Biochemist: The target is a DUF3617 family protein from Methyloceanibacter, possibly just one domain of it. What is the site like?

Structural biologist: It combines beta strands bearing hydrophobic side chains with loops, several of them acidic. Every structure and binding effect here is computed rather than measured.

Biochemist: The target sequence is: MRHLLFGAALCTALLSAAPLHAAIDAVPSRKPGYWEITTVAPVSGMTKIKVCIGEDDDIVRPEGGDCTEPKLTPLNEGVIVDVVCTTKEGKQTISTTFTGDFDTRYHAILKTTFDPPLGAISHMGVNIDGKYLGPDCP

The starting nanobody, numbered sequentially rather than by an antibody scheme, is: QVKLEESGGGLVQAGGSLRLSCAASGRTSSINAMGWFRQTPGKERELVAAIKWRSGTTHYADSVKGRFTISRDNAKSTVYLQMNSLKPEDTAVYYCAAAFRDLIFLYWGPGTQVTVSS

Co-folded model of the target and the binder:
């Protein structure tokens, strides 16, 4: 039946095979603008903040930390970014799992290991949800 | 550990000013940012202002922009909140907080009451 063949052509499938070989070779960078950041951590509970994010965004590293180059591990729908940073307080091993997009909404699971421990804390896990509010920072 | 101590709270008339101070002690070189939160009974804590420790980049709640100014003295490990043009709506317990990275606040002070009368 000729009409059914037209339907099959929609296997367009064809089409949409986007190349999957594009390497994720950098730490994700948030679109500049106004963001709502929700953070859930064991010690502090839930906090919400609204912040203005600029072009020099650094989502994982401590300010001024001396860090290794990021090691990227691709996921089906995200990326794991690993860095080791040295600060005055010692070594921090930081593993962050990013999902979502960085133009509208992302999620991150941040795992930090402190050596020496930060007080009683040798490991810290934090859930982060970022939501883009728009380009204008009030 | 980091210990935070607030001072400067109190009673003030609407339109007046207060200056809050928060001194950090202990392992203060791990601090990435400091800030002020406030809370009224039955509500969540809200960020009032934060300052990144090294860069000095500031963040403000919309409700306080233009009236409140956050500053720091890195040598004294101290953050300040200058509160001008105070309104009754600013009445709350104000908490100092310290963050390690990306404004993840893990250390909190005991809080200081600010009361703005009509």
């Amino acid at each position: 039946m000729r009409h059914l063949l037209f339907g099959a052509a929609l296997c367009t499938a064809l089409l949409s095979a986007a190349p999957l070989h594009a390497a994720i070779d950098a730490v994700p960078s948030r679109k500049p603008g106004y963001w709502e950041i929700t953070t859930v951590a064991p010690v502090s509970g839930m906090t919400k903040i609204k912040v203005c994010i600029g072009e020099d965004d650094d989502i994982v590293r401590p300010e001024g930390g001396d860090c290794t180059e990021p090691k990227l591990t691709p996921l089906n729908e995200g990326v794991i970014v690993d860095v080791v940073c040295t600060t005055k307080e010692g070594k921090q091993t930081i593993s962050t799992t990013f999902t979502g997009d960085f133009d509208t909404r992302y999620h991150a699971i941040l795992k930090t290991t402190f050596d020496p421990p930060l007080g009683a804390i040798s490991h810290m896990g934090v859930n982060i949800d970022g939501k883009y509010l728009g380009p204008d920072c009030p | 550990q980091v210990k935070l101590e607030e001072s400067g709270g109190g009673l003030v008339q609407a339109g007046g000013s207060l200056r809050l101070s928060c001194a950090a002690s202990g392992r203060t070189s791990s601090i990435n940012a400091m800030g002020w939160f406030r809370q009224t009974p039955g509500k969540e804590r809200e960020l009032v202002a934060a300052i990144k420790w090294r860069s000095g980049t500031t963040h403000y709640a919309d409700s306080v922009k233009g009236r409140f100014t956050i500053s720091r003295d890195n040598a004294k490990s101290t953050v300040y909140l200058q509160m001008n043009s105070l309104k009754p709506e600013d009445t709350a317990v104000y908490y100092c907080a310290a963050a390690f990275r990306d404004l993840i606040f893990l250390y909190w002070g005991p809080g200081t009451q600010v009361t703005v009368s009509s």

That is our first template, the running best against which each candidate is compared. Does S29D leave its predicted affinity intact?

Structural biologist: Yes, essentially, so the template stays. In CDR1, Ser29 hydrogen-bonds to the target's Glu89. Asp29 bonds to Thr87 and the Glu89 backbone, but brings like charges together, which may cancel any gain.

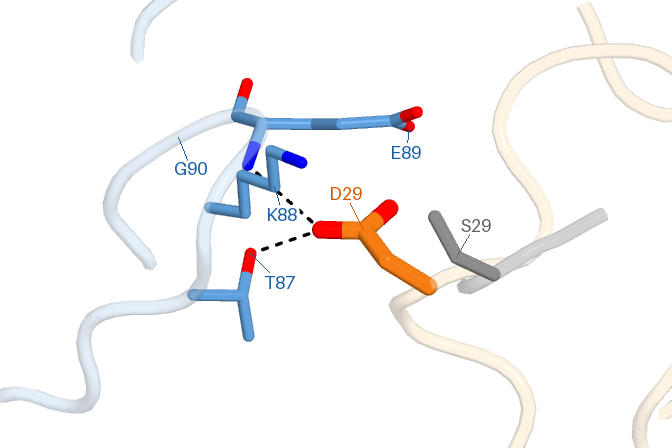
S29D near the target's Thr87 and Glu89, with the old side chain gray, the new one orange and target residues blue. Here and below, any dashes link polar atoms that lie close in one sampled model; the text follows the consensus of the predictions, so the two can differ.

Biochemist: Does R27K push the modelled affinity up or down?

Structural biologist: Neither, it seems. This CDR1 lysine loses arginine's hydrogen bond to the target's Pro117 backbone, but still touches Leu118 and adds Glu89. That looks like an even trade, and we keep arginine.

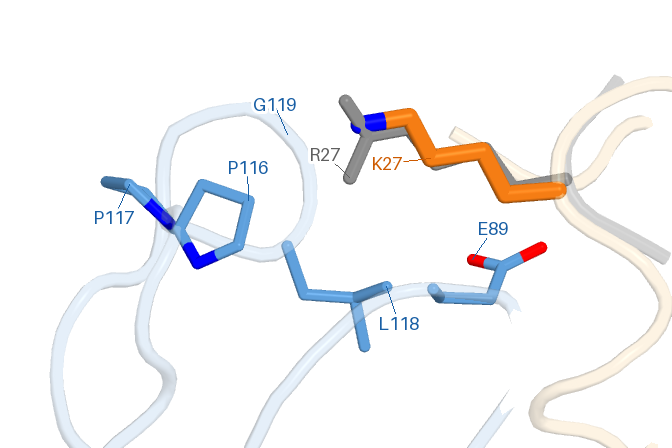
R27K beside the target's Glu89, Pro117 and Leu118.

Biochemist: How does F105R affect recognition of the target?

Structural biologist: Predicted recognition suffers badly, with no reliable binding arrangement. Phe105, in CDR3, only grazes the target's Ser44, so its contacts don't explain this. Perhaps it supports the shape of its own loop.

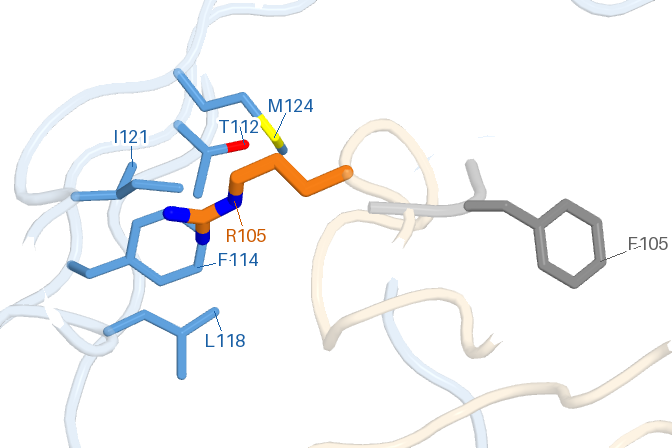
F105R laid onto the template's pose, near the target's Phe114, Leu118 and Met124.

Biochemist: What's the effect of S30G on binding?

Structural biologist: Neutral, as predicted, so the template stands. Ser30 in CDR1 just brushes the target's Glu89 and Leu118, and glycine makes no lasting contact. The serine apparently contributes little.

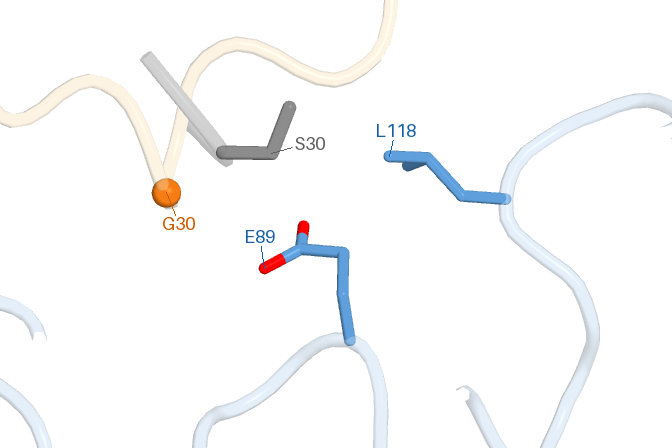
S30G near the target's Glu89 and Leu118.

Biochemist: Does F105L preserve affinity?

Structural biologist: No, predicted affinity drops sharply, and again the model cannot place the binder with confidence. Leucine is hydrophobic too, so I infer that the ring's size or shape matters. Phe105 stays.

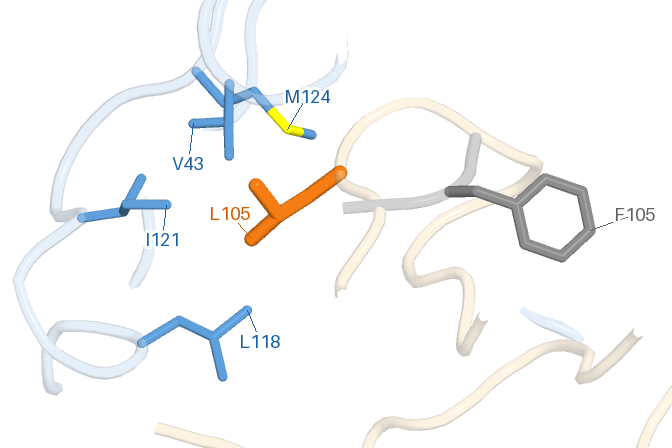
F105L laid onto the template's pose, near the target's Val43, Leu118 and Met124.

Biochemist: In your opinion, does S55N move affinity up or down?

Structural biologist: Neither, in the prediction. In CDR2, Ser55 hydrogen-bonds to the target's Glu63 through both side chain and backbone. Asparagine keeps the side-chain bond, and one neutral polar group seems as good as the other. The template is unchanged.

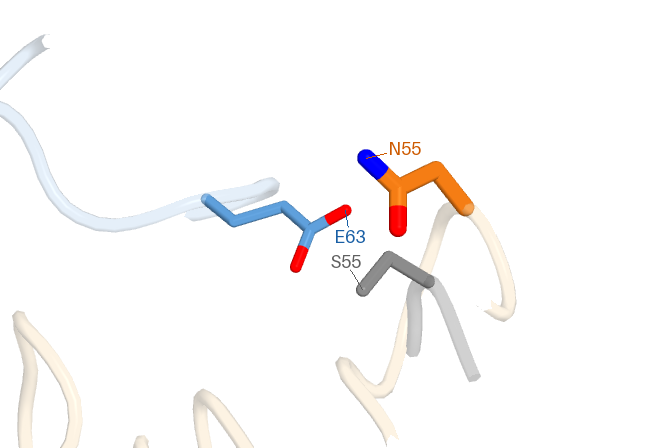
S55N beside the target's Glu63.

Biochemist: Help me understand what H59I with F105L does to recognition.

Structural biologist: It suffers greatly in the model, leaving no dependable pose. His59 in CDR2 lightly touches the target's Val51 and Cys52. Since F105L does similar damage alone, we learn only that Ile59 doesn't rescue it.

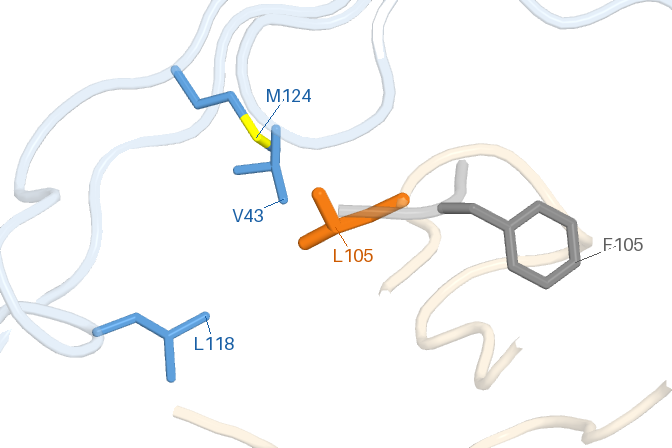
F105L, from the paired substitutions, near the target's Val43, Leu118 and Met124.

Biochemist: And the effect of S30F with S55R?

Structural biologist: Positive, and strongly so in the prediction. This becomes the template. Where Ser30 hardly made contact, Phe30 lies against the target's Thr87, Gly90, Lys91, Gln92 and Phe114. Arg55 keeps the backbone bond to Glu63 and forms salt bridges with the target's Asp56 and Glu63. A broad ring can bury surface and a long cation suits acidic loops, but this candidate can't divide the credit.

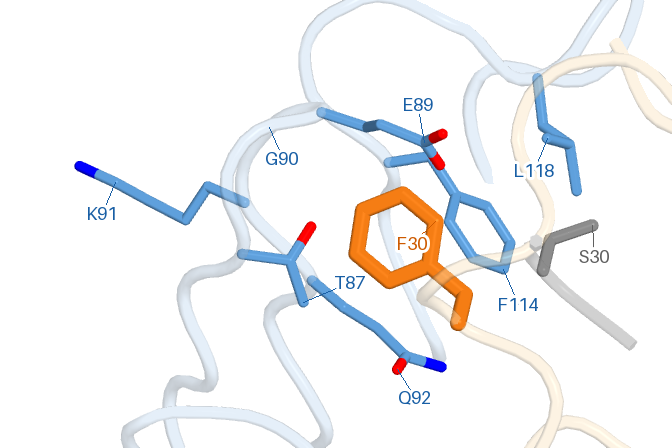
S30F among the target's Thr87, Gly90, Lys91, Gln92 and Phe114.

Biochemist: Does R55N leave that template's affinity intact?

Structural biologist: No, computed affinity drops. Asparagine hydrogen-bonds to the target's Glu63 but loses Asp56 and the salt bridges. With Phe30 held constant, this suggests that arginine's charge and reach contribute, so we retain it.

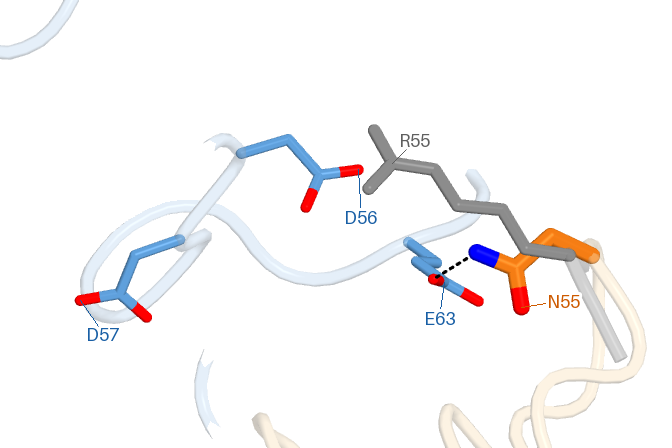
R55N near the target's Asp56, Asp57 and Glu63.

Biochemist: Do R27L and L103E together push affinity up or down?

Structural biologist: Far down, by prediction, and the pose shifts. Leu27 cannot make arginine's hydrogen bonds to the target backbone at Glu89, Pro116 and Pro117. In CDR3, Glu103 abandons leucine's contacts with the target's Ile49 and Val51, pairing with Arg30 but approaching the like-charged Asp57. Either substitution could be responsible, and neither is kept.

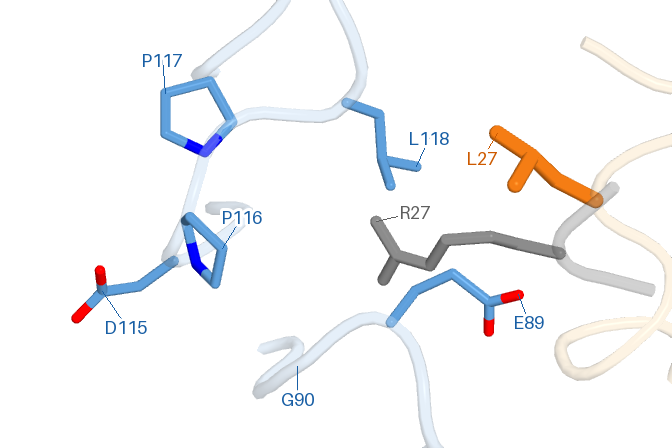
R27L near the target's Glu89, Pro116, Pro117 and Leu118.

Biochemist: I wonder how T57I affects recognition.

Structural biologist: Predicted recognition improves, making this the template. Thr57 in CDR2 has no persistent target contact, and isoleucine merely skims the target's Asp56, while the binder's Leu106 loses touch with Met124. The contacts don't really explain the gain.

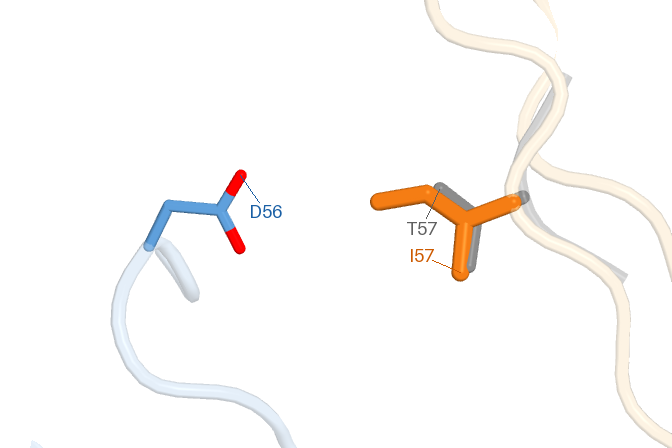
T57I beside the target's Asp56.

Biochemist: What's the effect of F30S?

Structural biologist: Negative, heavily so in the model. Serine gives up the ring's spread from the target's Thr87 to Gln92, leaving a faint touch on Gln92, and the binder's Ser29 loses its bond to Thr87. This isolates Phe30 as an important contributor, and it stays.

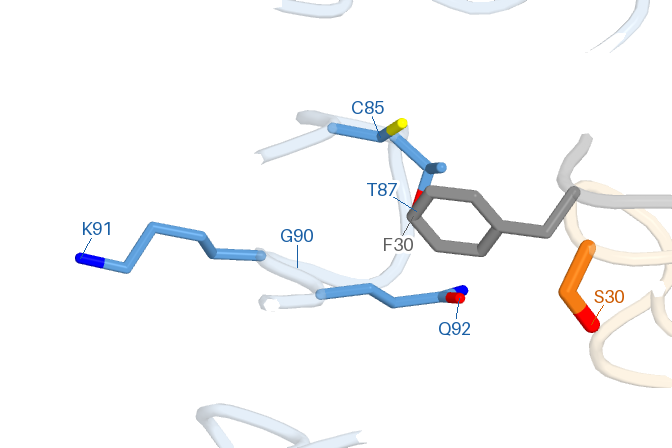
F30S near the target's Thr87, Gly90, Lys91 and Gln92.

Biochemist: Is affinity intact after L103A?

Structural biologist: No, it is predicted to fall steeply. Alanine still meets the target's Ile49 but not Val51, and the binder's His59 loses Val51 too. This hydrophobic strand seems to need leucine's bulk, which the template keeps.

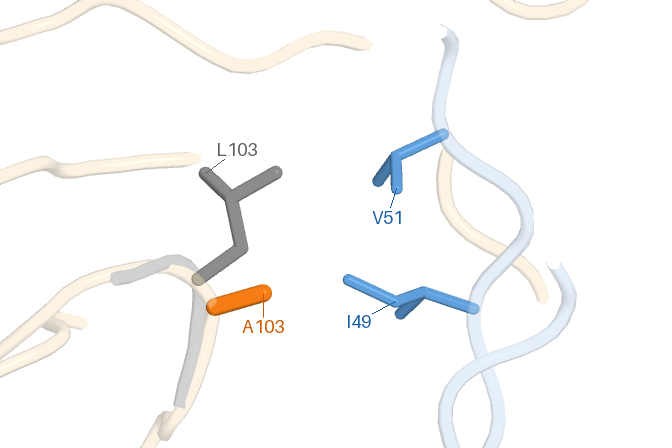
L103A beside the target's Ile49 and Val51.

Biochemist: Which way does F30N push affinity?

Structural biologist: Down, in the prediction, though less severely than serine. Asparagine makes only glancing contact with the target's Gly65, Cys85, Thr87 and Gln92. A smaller polar group apparently can't cover the patch as the ring does, so Phe30 remains.

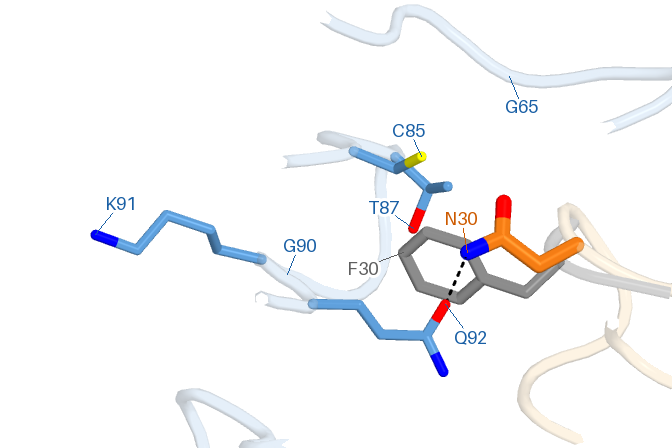
F30N near the target's Gly65, Cys85, Thr87 and Gln92.

Biochemist: What does R101Y do to recognition?

Structural biologist: Modelled recognition improves, and this is the new template. Arg101 in CDR3 hydrogen-bonds to the target's Ile59 backbone and Thr96, and touches Val60 and Pro62. Tyrosine keeps the Ile59 bond but rests against Ile94 and Leu110. Its ring probably suits those hydrophobic neighbours better than a charge does. The binder's Trp53 and Phe100 also gain backbone hydrogen bonds, to Glu63 and Gln92 respectively.

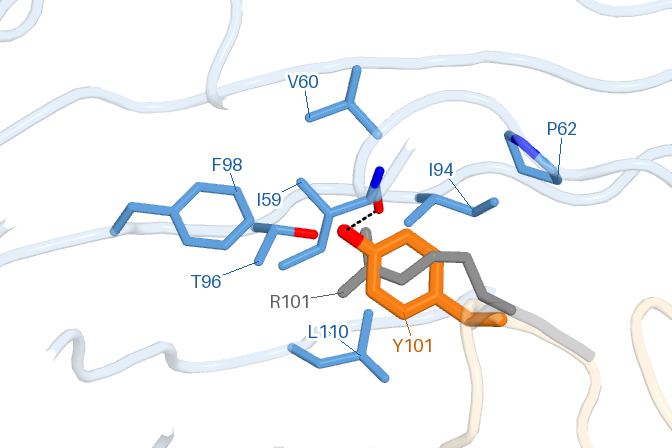
R101Y among the target's Ile59, Val60, Pro62, Ile94 and Leu110.

Biochemist: What's the effect of F30L with H59R?

Structural biologist: Negative, as computed, with a shifted pose. Of the ring's target partners, Leu30 keeps only Phe114. Arg59 exchanges histidine's Val51 contact and Cys52 backbone bond for a salt bridge with the target's Asp58. Both give up contacts, so I can't blame either alone. The template stands.

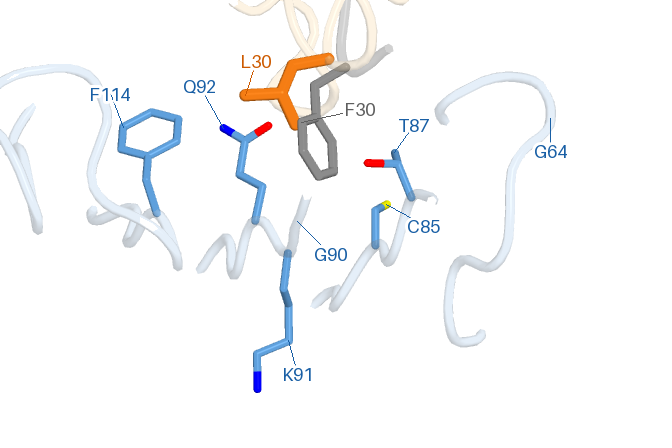
F30L near the target's Thr87, Gly90, Gln92 and Phe114.

Biochemist: Which design comes out best overall?

Structural biologist: The one carrying S30F, S55R, T57I and R101Y. It is predicted to bind far better than the start, with a confidently modelled interface.

Its sequence is: QVKLEESGGGLVQAGGSLRLSCAASGRTSFINAMGWFRQTPGKERELVAAIKWRRGITHYADSVKGRFTISRDNAKSTVYLQMNSLKPEDTAVYYCAAAFYDLIFLYWGPGTQVTVSS

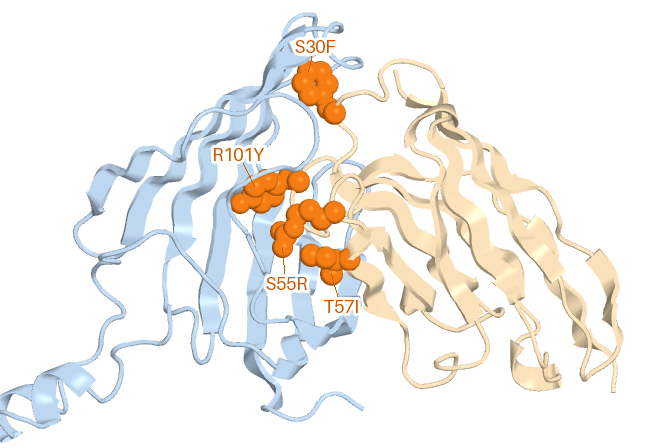
The final complex, with the target pale blue, the binder pale orange and side chains that differ from the start as orange spheres.

Biochemist: So what does this target want from a binder?

Structural biologist: The predictions favor well-fitted hydrophobic side chains alongside charge matched to the acidic loops. Binder position 30 wants an aromatic ring against the target's Thr87, Gln92 and Phe114, and 103 wants leucine's bulk at Val51. At 101, tyrosine combines hydrophobic contact with a bond to the target backbone. At 55, arginine bridges the target's Asp56 and Glu63. Ile57 and Phe105 are also favored in the binder, though their contacts don't reveal why.

The models argue against shrinking positions 30 or 103, putting asparagine in place of Arg55, or replacing Phe105 with leucine or arginine. Nor is a new salt bridge enough: the candidates that gain one at 59 or 103 while surrendering other contacts are both predicted to bind worse.